Target, a DUF370 domain-containing protein from Eubacteriales: MNIYFYKIKIVWVIDLYLHLGGDEIVNIKDIVAIMDIEKTTLSPLTREFLKMAEEEGFIKTIIDGEIPKSFIVAYKNGMQVIYLSPLSVTTLYRRYKKLEMLRRQAIG

Starting minibinder: EEEEEEEEAQRFFRALLSLFMEVIRKLKREGRDTRSVRRRLIREFLRSLREIARKVHGFLYFADDAVRAIRRQ

The two are predicted to dock like this:
Amino acid sequence: MNIYFYKIKIVWVIDLYLHLGGDEIVNIKDIVAIMDIEKTTLSPLTREFLKMAEEEGFIKTIIDGEIPKSFIVAYKNGMQVIYLSPLSVTTLYRRYKKLEMLRRQAIG
Amino acid sequence: EEEEEEEEAQRFFRALLSLFMEVIRKLKREGRDTRSVRRRLIREFLRSLREIARKVHGFLYFADDAVRAIRRQ
Repeated sequence: MNIYFYKIKIVWVIDLYLHLGGDEIVNIKDIVAIMDIEKTTLSPLTREFLKMAEEEGFIKTIIDGEIPKSFIVAYKNGMQVIYLSPLSVTTLYRRYKKLEMLRRQAIG
Repeated sequence: EEEEEEEEAQRFFRALLSLFMEVIRKLKREGRDTRSVRRRLIREFLRSLREIARKVHGFLYFADDAVRAIRRQ
């Protein structure tokens, strides 16, 4: 058995989950995009897209009653989902960086 | 090289969103804008975003109207 190949496989199987707010977590392997709502909705195209996505059932609001700051394109159980999160993109990025640092330490 | 892939991802995202909206508008004018067609187009758009993310070996990070690639190891 190739010991280095076995170690690489184990790292790839380790699931790391990003907390999106409320009780929602998503495997970082399933995240496609993290977008700032205020900045990206300056574009009318983005606003129109999000409206259609909501009407067609792709939107999942993490905390009702809170103003969303970001939207996250991801896969959940093989299904496409767009999360509306009250957490800023900056907050989500910091959490991601911390997870990546922990994963790097586990490899190294 | 990494900077070139990020710039390409930005161009693809903007072109993709513009194309998606243009197709929706055209279907609306022709009276062929049904729920099933809209859902399929949204899924196609989201699938295309995933392909862009895969090219940068990570996910797309949009802050301040800029596309940035965030790589996973």

Two binder helices cover a largely hydrophobic target patch around Phe49, Met52 and Phe58, with Glu56 at its edge. A binder strand pairs with the target strand from Val32 to Asp36, near target Tyr93 and Tyr96. All structures here are predicted, and the binding outcomes are computed from them rather than measured.

Mutated residues are the binder's, and the partners they touch are the target's. Each round builds on, and is compared with, the best design so far.

## Round 1

Phe13 grazes Met35, and Asp64 grazes Lys39. Is predicted binding diminished by F13Y and D64L?

Result: No, it is enhanced, and both mutations stay. In a shifted pose, both residues pack against Met35 and Tyr13 hydrogen-bonds to Thr46, perhaps outweighing a few contacts lost elsewhere.

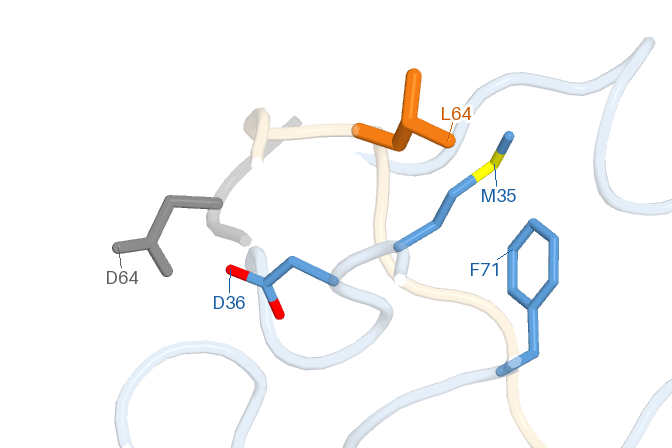
D64L near target Met35, Asp36 and Phe71, with old side chains gray, new ones orange and target residues blue. Here and below, any dashes link polar atoms that lie close in one sampled model; the discussion ignores those that don't recur across predictions.

## Round 2

Ala66 brushes Leu42, while Ala69 has no lasting partner. Would A66S and A69G hurt the modelled grip?

Result: No, predicted binding holds steady. Neither replacement engages the target, suggesting peripheral positions. Neither is kept.

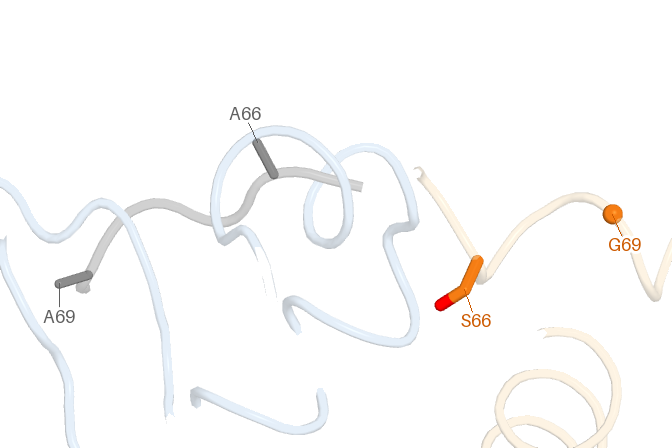
A66S and A69G, with no target residue close enough to draw.

## Round 3

Ser18 skims Leu45, Arg50 lies against Val32 and Tyr75, and Tyr61 against Val89 and Tyr93. Characterise the predicted effect of S18E, R50E and Y61I.

Result: Neutral, and none is kept. The pose moves. Glu18 still skims Leu45, and Ile61 only grazes Ile34. Glu50 retains its packing and hydrogen-bonds to Tyr75, possibly compensating.

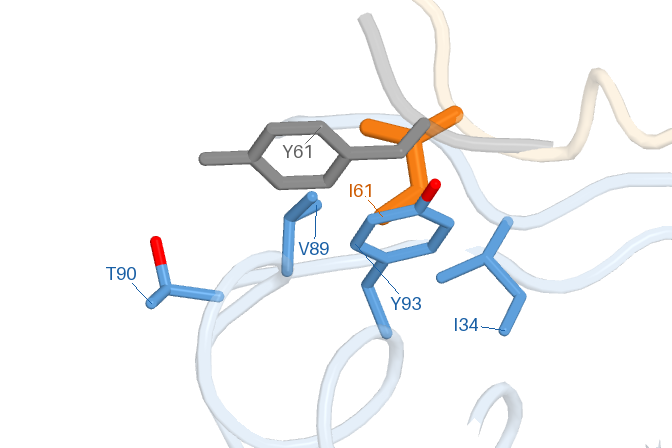
Y61I with target Ile34, Val89 and Tyr93.

## Round 4

Arg35 forms a salt bridge with Glu56, and Leu46 nestles among Phe58, Val73, Gln80 and Ile82. Do R35M and L46R improve predicted binding?

Result: No, it declines sharply, and the binder cannot be placed reliably. A charge in Leu46's greasy pocket is the likely cause, though the salt bridge is removed too.

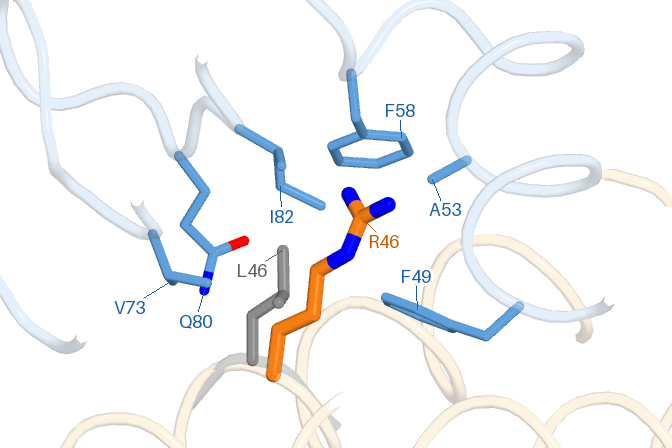
L46R laid onto the earlier pose, among target Phe58, Val73 and Ile82.

## Round 5

Arg25 brushes Leu45, Arg35 pairs with Glu56, and Ala66 grazes Leu42. How does R25K, R35F, A66V compare in predicted affinity?

Result: It matches closely and is set aside. All three replacements make little or no contact, while binder Arg38 gains a salt bridge to Glu55. Arg35 thus seems dispensable, strengthening the suspicion of L46R.

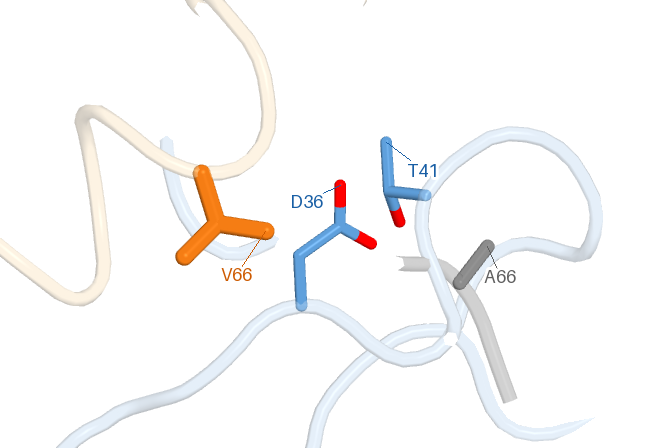
A66V near target Asp36 and Thr41.

## Round 6

Phe62 and Leu64 both rest on Met35. Is predicted binding lower or higher after F62V and L64G?

Result: Higher, and both carry forward. The pose adjusts, and Val62 keeps Met35 while making backbone hydrogen bonds to Ile34 and Asp36. Gly64 just reaches Lys39 and Thr40. Less bulk may let the strands pair more closely.

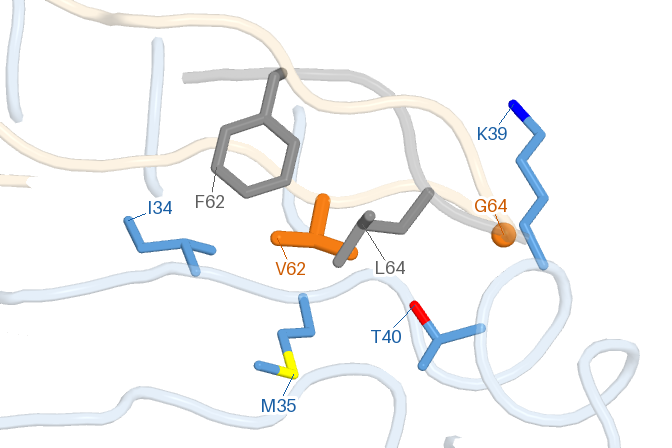
F62V and L64G with target Ile34, Met35, Lys39 and Thr40.

## Round 7

Arg38 pairs with Glu56, Arg50 covers Val32 and Tyr75, and Arg71 skims Tyr96 and Glu100. Do R38K, R50K and R71A diminish predicted binding?

Result: Yes, so they are dropped. Both lysines preserve their contacts, and Ala71's backbone bonds to Tyr96. Binder Leu49 loses Val32 and Val73, which may account for the decline.

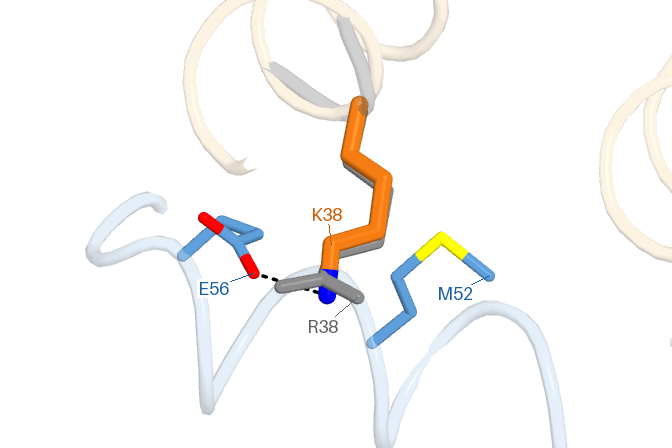
R38K beside target Met52 and Glu56.

## Round 8

Tyr61 touches Val89. Arg72 lies against Lys29 and hydrogen-bonds to the backbone of Ile28 and Ile31. Would Y61I and R72D hurt the grip?

Result: Yes, predicted binding weakens. Ile61 adds Tyr93, but Asp72 gives up those bonds and approaches the like-charged Glu100. Its new salt bridge to Arg103 apparently cannot compensate.

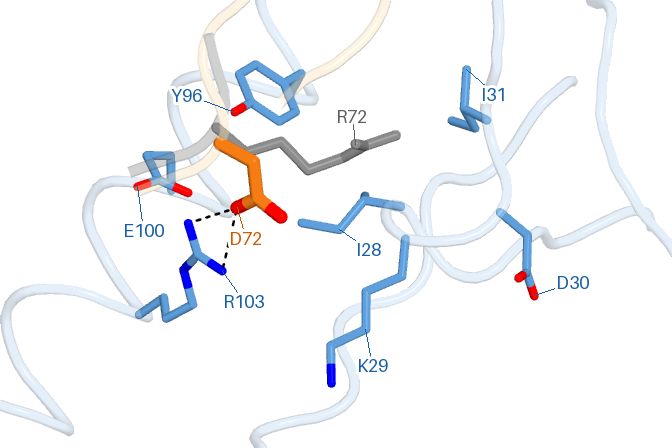
R72D with target Ile28, Ile31, Glu100 and Arg103.

## Round 9

Arg43 contacts Phe58 and Gln80, and Gly58 brushes Ile31. What is the predicted effect of R43K and G58A?

Result: Strongly unfavourable. Lys43 keeps its partners, but Ala58 has none, the pose shifts, and binder Phe59 leaves Ile34 and Tyr96. The loop may need glycine's flexibility to position the strand.

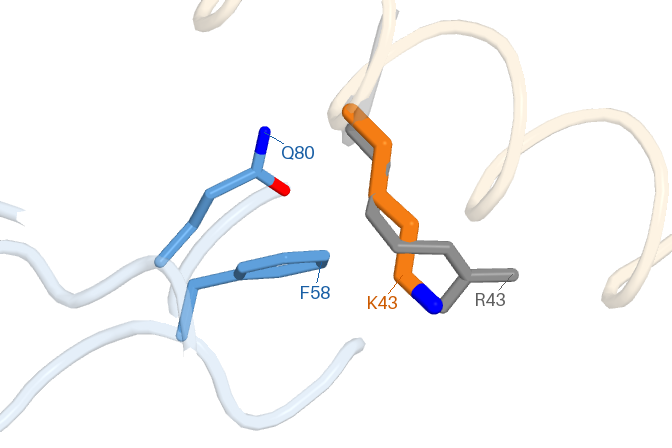
R43K against target Phe58 and Gln80.

## Round 10

Arg43 leans on Phe58 and Gln80, while Phe59 fits among Ile31, Val32, Ile34 and Tyr96. Do R43E and F59Q improve modelled binding?

Result: No, it declines. Glu43 retains Phe58, but Gln59 disengages, and in the altered pose binder Leu60 loses its strand pairing. A polar amide probably suits this hydrophobic cluster poorly.

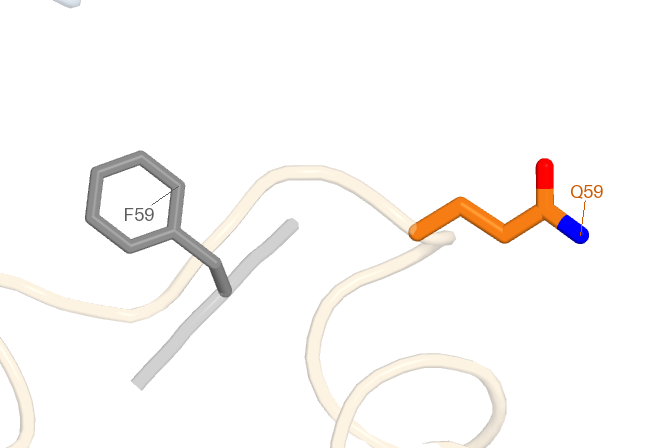
F59Q, with no target residue near enough to show.

## Round 11

Gly64 skims Lys39 and Thr40, and Arg72 holds the backbone of Ile28 and Ile31. How does G64Y, R72H compare in expected affinity?

Result: It falls short. Tyr64 merely grazes Lys39, and His72 loses contact, plausibly because it lacks arginine's reach.

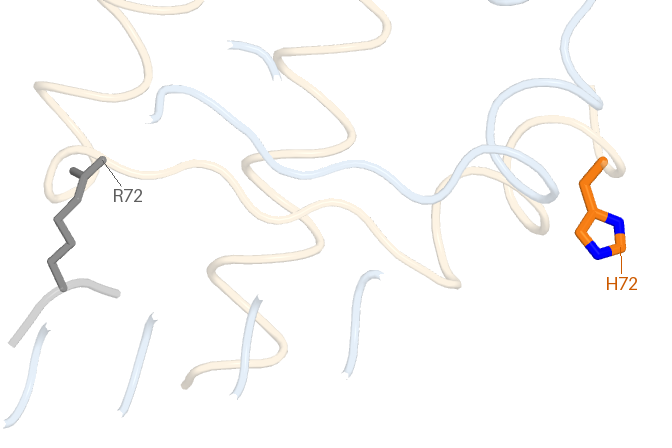
R72H, with no target residue within drawing range.

## Round 12

Glu44 has no stable partner, Arg50 covers Val32 and Tyr75, and Gly58 brushes Ile31. Is predicted binding lower or higher after E44R, R50K and G58Q?

Result: Lower. Lys50 keeps its packing, while Arg44 and Gln58 find no partner. Binder Leu49 loses Val32 and Val73, and binder Arg72 releases Ile28. Either R50K or glycine's removal could contribute, as both accompanied earlier declines.

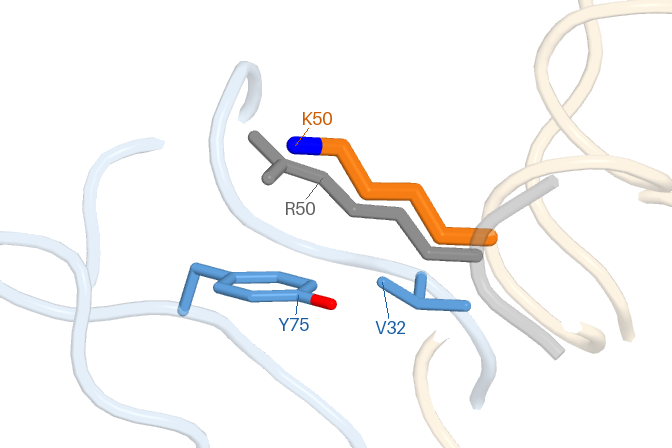
R50K against target Val32 and Tyr75.

## Round 13

Phe45 meets Phe49, Ile70 rests on Tyr93 and Tyr96, and Arg71 skims Tyr96 and Glu100. Is predicted binding diminished by F45N, I70M and R71E?

Result: Yes, greatly. Asn45 still touches Phe49, but Met70 and Glu71 detach and the binder's first helix rearranges its contacts. Weakening two hydrophobic anchors together is a plausible explanation.

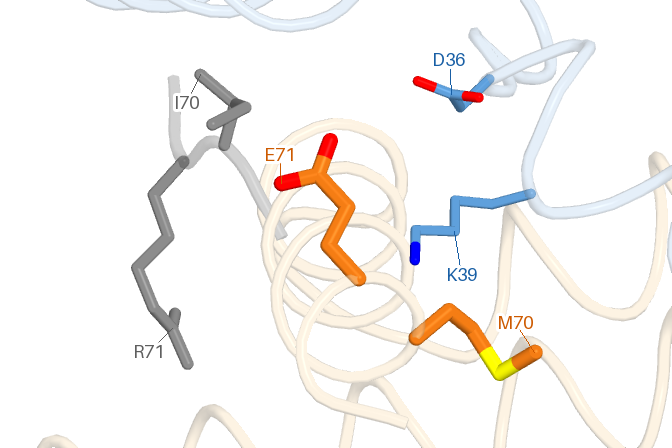
R71E and I70M near target Asp36 and Lys39.

## Round 14

Tyr61 touches Val89, while Val62 lies on Met35 and pairs with Ile34 and Asp36. Would Y61I and V62F hurt the grip?

Result: Yes, modelled binding weakens. Ile61 trades Val89 for Tyr93. Phe62 keeps its contacts and adds Ala33, which binder Leu60 loses. The ring may crowd the strand, though the contacts are inconclusive.

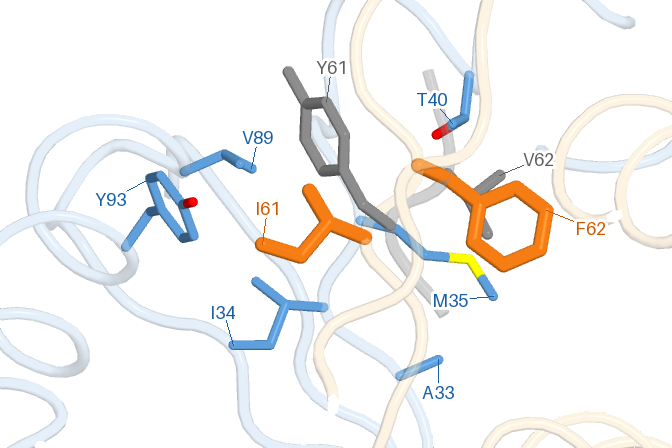
V62F and Y61I with target Ala33, Met35, Val89 and Tyr93.

## Round 15

Ile42 contacts Phe49, Met52, Glu56 and Phe58. Arg50 covers Val32 and Tyr75, and Arg72 bonds to Ile28 and Ile31. Characterise the predicted effect of I42S, R50A and R72L.

Result: Very unfavourable. Ala50 retains its partners, but Ser42 keeps only Phe58, and Leu72 settles on Tyr96 without hydrogen bonds. Lost central packing and lost backbone bonds probably both matter.

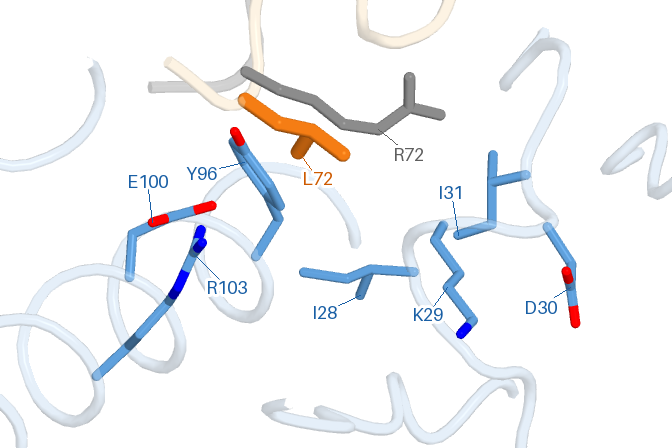
R72L with target Ile28, Ile31 and Tyr96.

## Round 16

Arg39 touches Phe58 and bonds to Glu56's backbone, Phe59 sits among Ile31, Val32, Ile34 and Tyr96, and Arg71 skims Tyr96 and Glu100. Do R39K, F59M and R71W improve predicted binding?

Result: No, it declines. Lys39 loses the hydrogen bond, Met59 loses Val32, and Trp71 finds no partner. These small losses may add up.

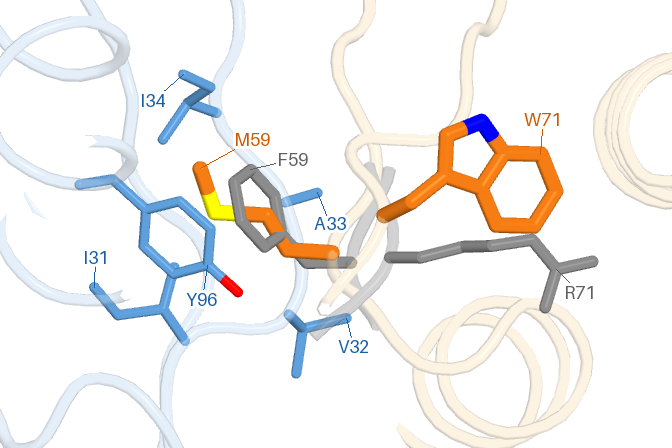
F59M and R71W with target Ile31, Val32, Ile34 and Tyr96.

## Round 17

Arg50 covers Val32 and Tyr75, Leu60 pairs with the backbone of Val32 and Ile34, and Gly64 skims Lys39 and Thr40. How does R50W, L60V, G64H compare in predicted affinity?

Result: It falls far short. Trp50 keeps its partners, but the pose moves and His64 lands on Tyr93. Val60 packs against Ile31, Val32, Ala33 and Tyr96 without backbone bonds, suggesting disrupted strand pairing.

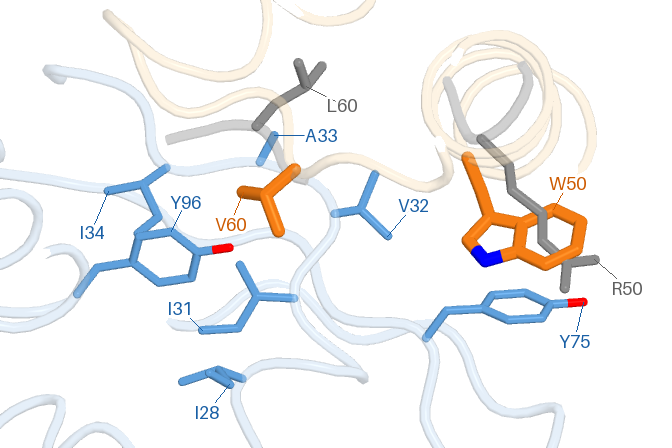
L60V and R50W with target Val32, Ile34, Tyr75 and Tyr96.

## Round 18

Glu2 has no partner, Arg38 pairs with Glu56, and Tyr61 touches Val89. Is predicted binding lower or higher after E2Q, R38K and Y61I?

Result: Higher, and all three are kept. Gln2 remains free, Lys38 keeps the salt bridge and adds Met52, and Ile61 spans Val89 and Tyr93. The extra packing may help, but R38K and Y61I also appeared in weaker combinations, so no single mutation earns the credit.

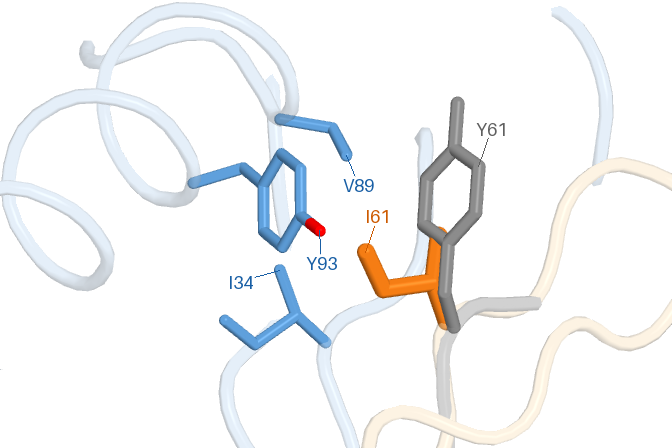
Y61I with target Ile34, Val89 and Tyr93.

## What the target wants

The best design overall comes from round 18 and carries E2Q, F13Y, R38K, Y61I, F62V and D64G. Its modelled interface is confident, and its predicted binding far exceeds the starting design's.

Final sequence: EQEEEEEEAQRFYRALLSLFMEVIRKLKREGRDTRSVKRRLIREFLRSLREIARKVHGFLIVAGDAVRAIRRQ

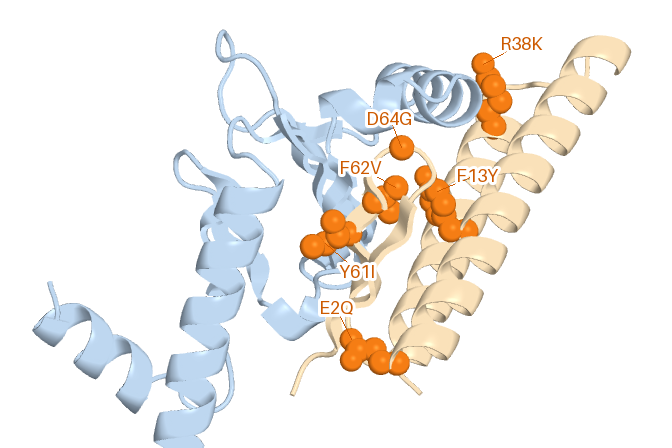
The final complex, target pale blue and binder pale orange, with changed side chains as orange spheres.

On the binder's helices, the predictions favour hydrophobic residues at 42, 45 and 46 against the target's Phe49 and Phe58 patch, flanked by positive side chains near its Glu56. Along the binder's strand, they favour Gly58 at the entrance, Phe59 in the hydrophobic cluster, backbone pairing through Leu60 and Val62, and a compact Gly64. Binder Ile61 and Ile70 cover target Tyr93, while binder Arg72 reaches the target backbone around Ile28.

They disfavour charged or polar residues at binder positions 42, 45, 46 and 59, replacing Gly58 or Arg72, and disturbing the strand pairing. Since every round combines mutations, these preferences remain inferences.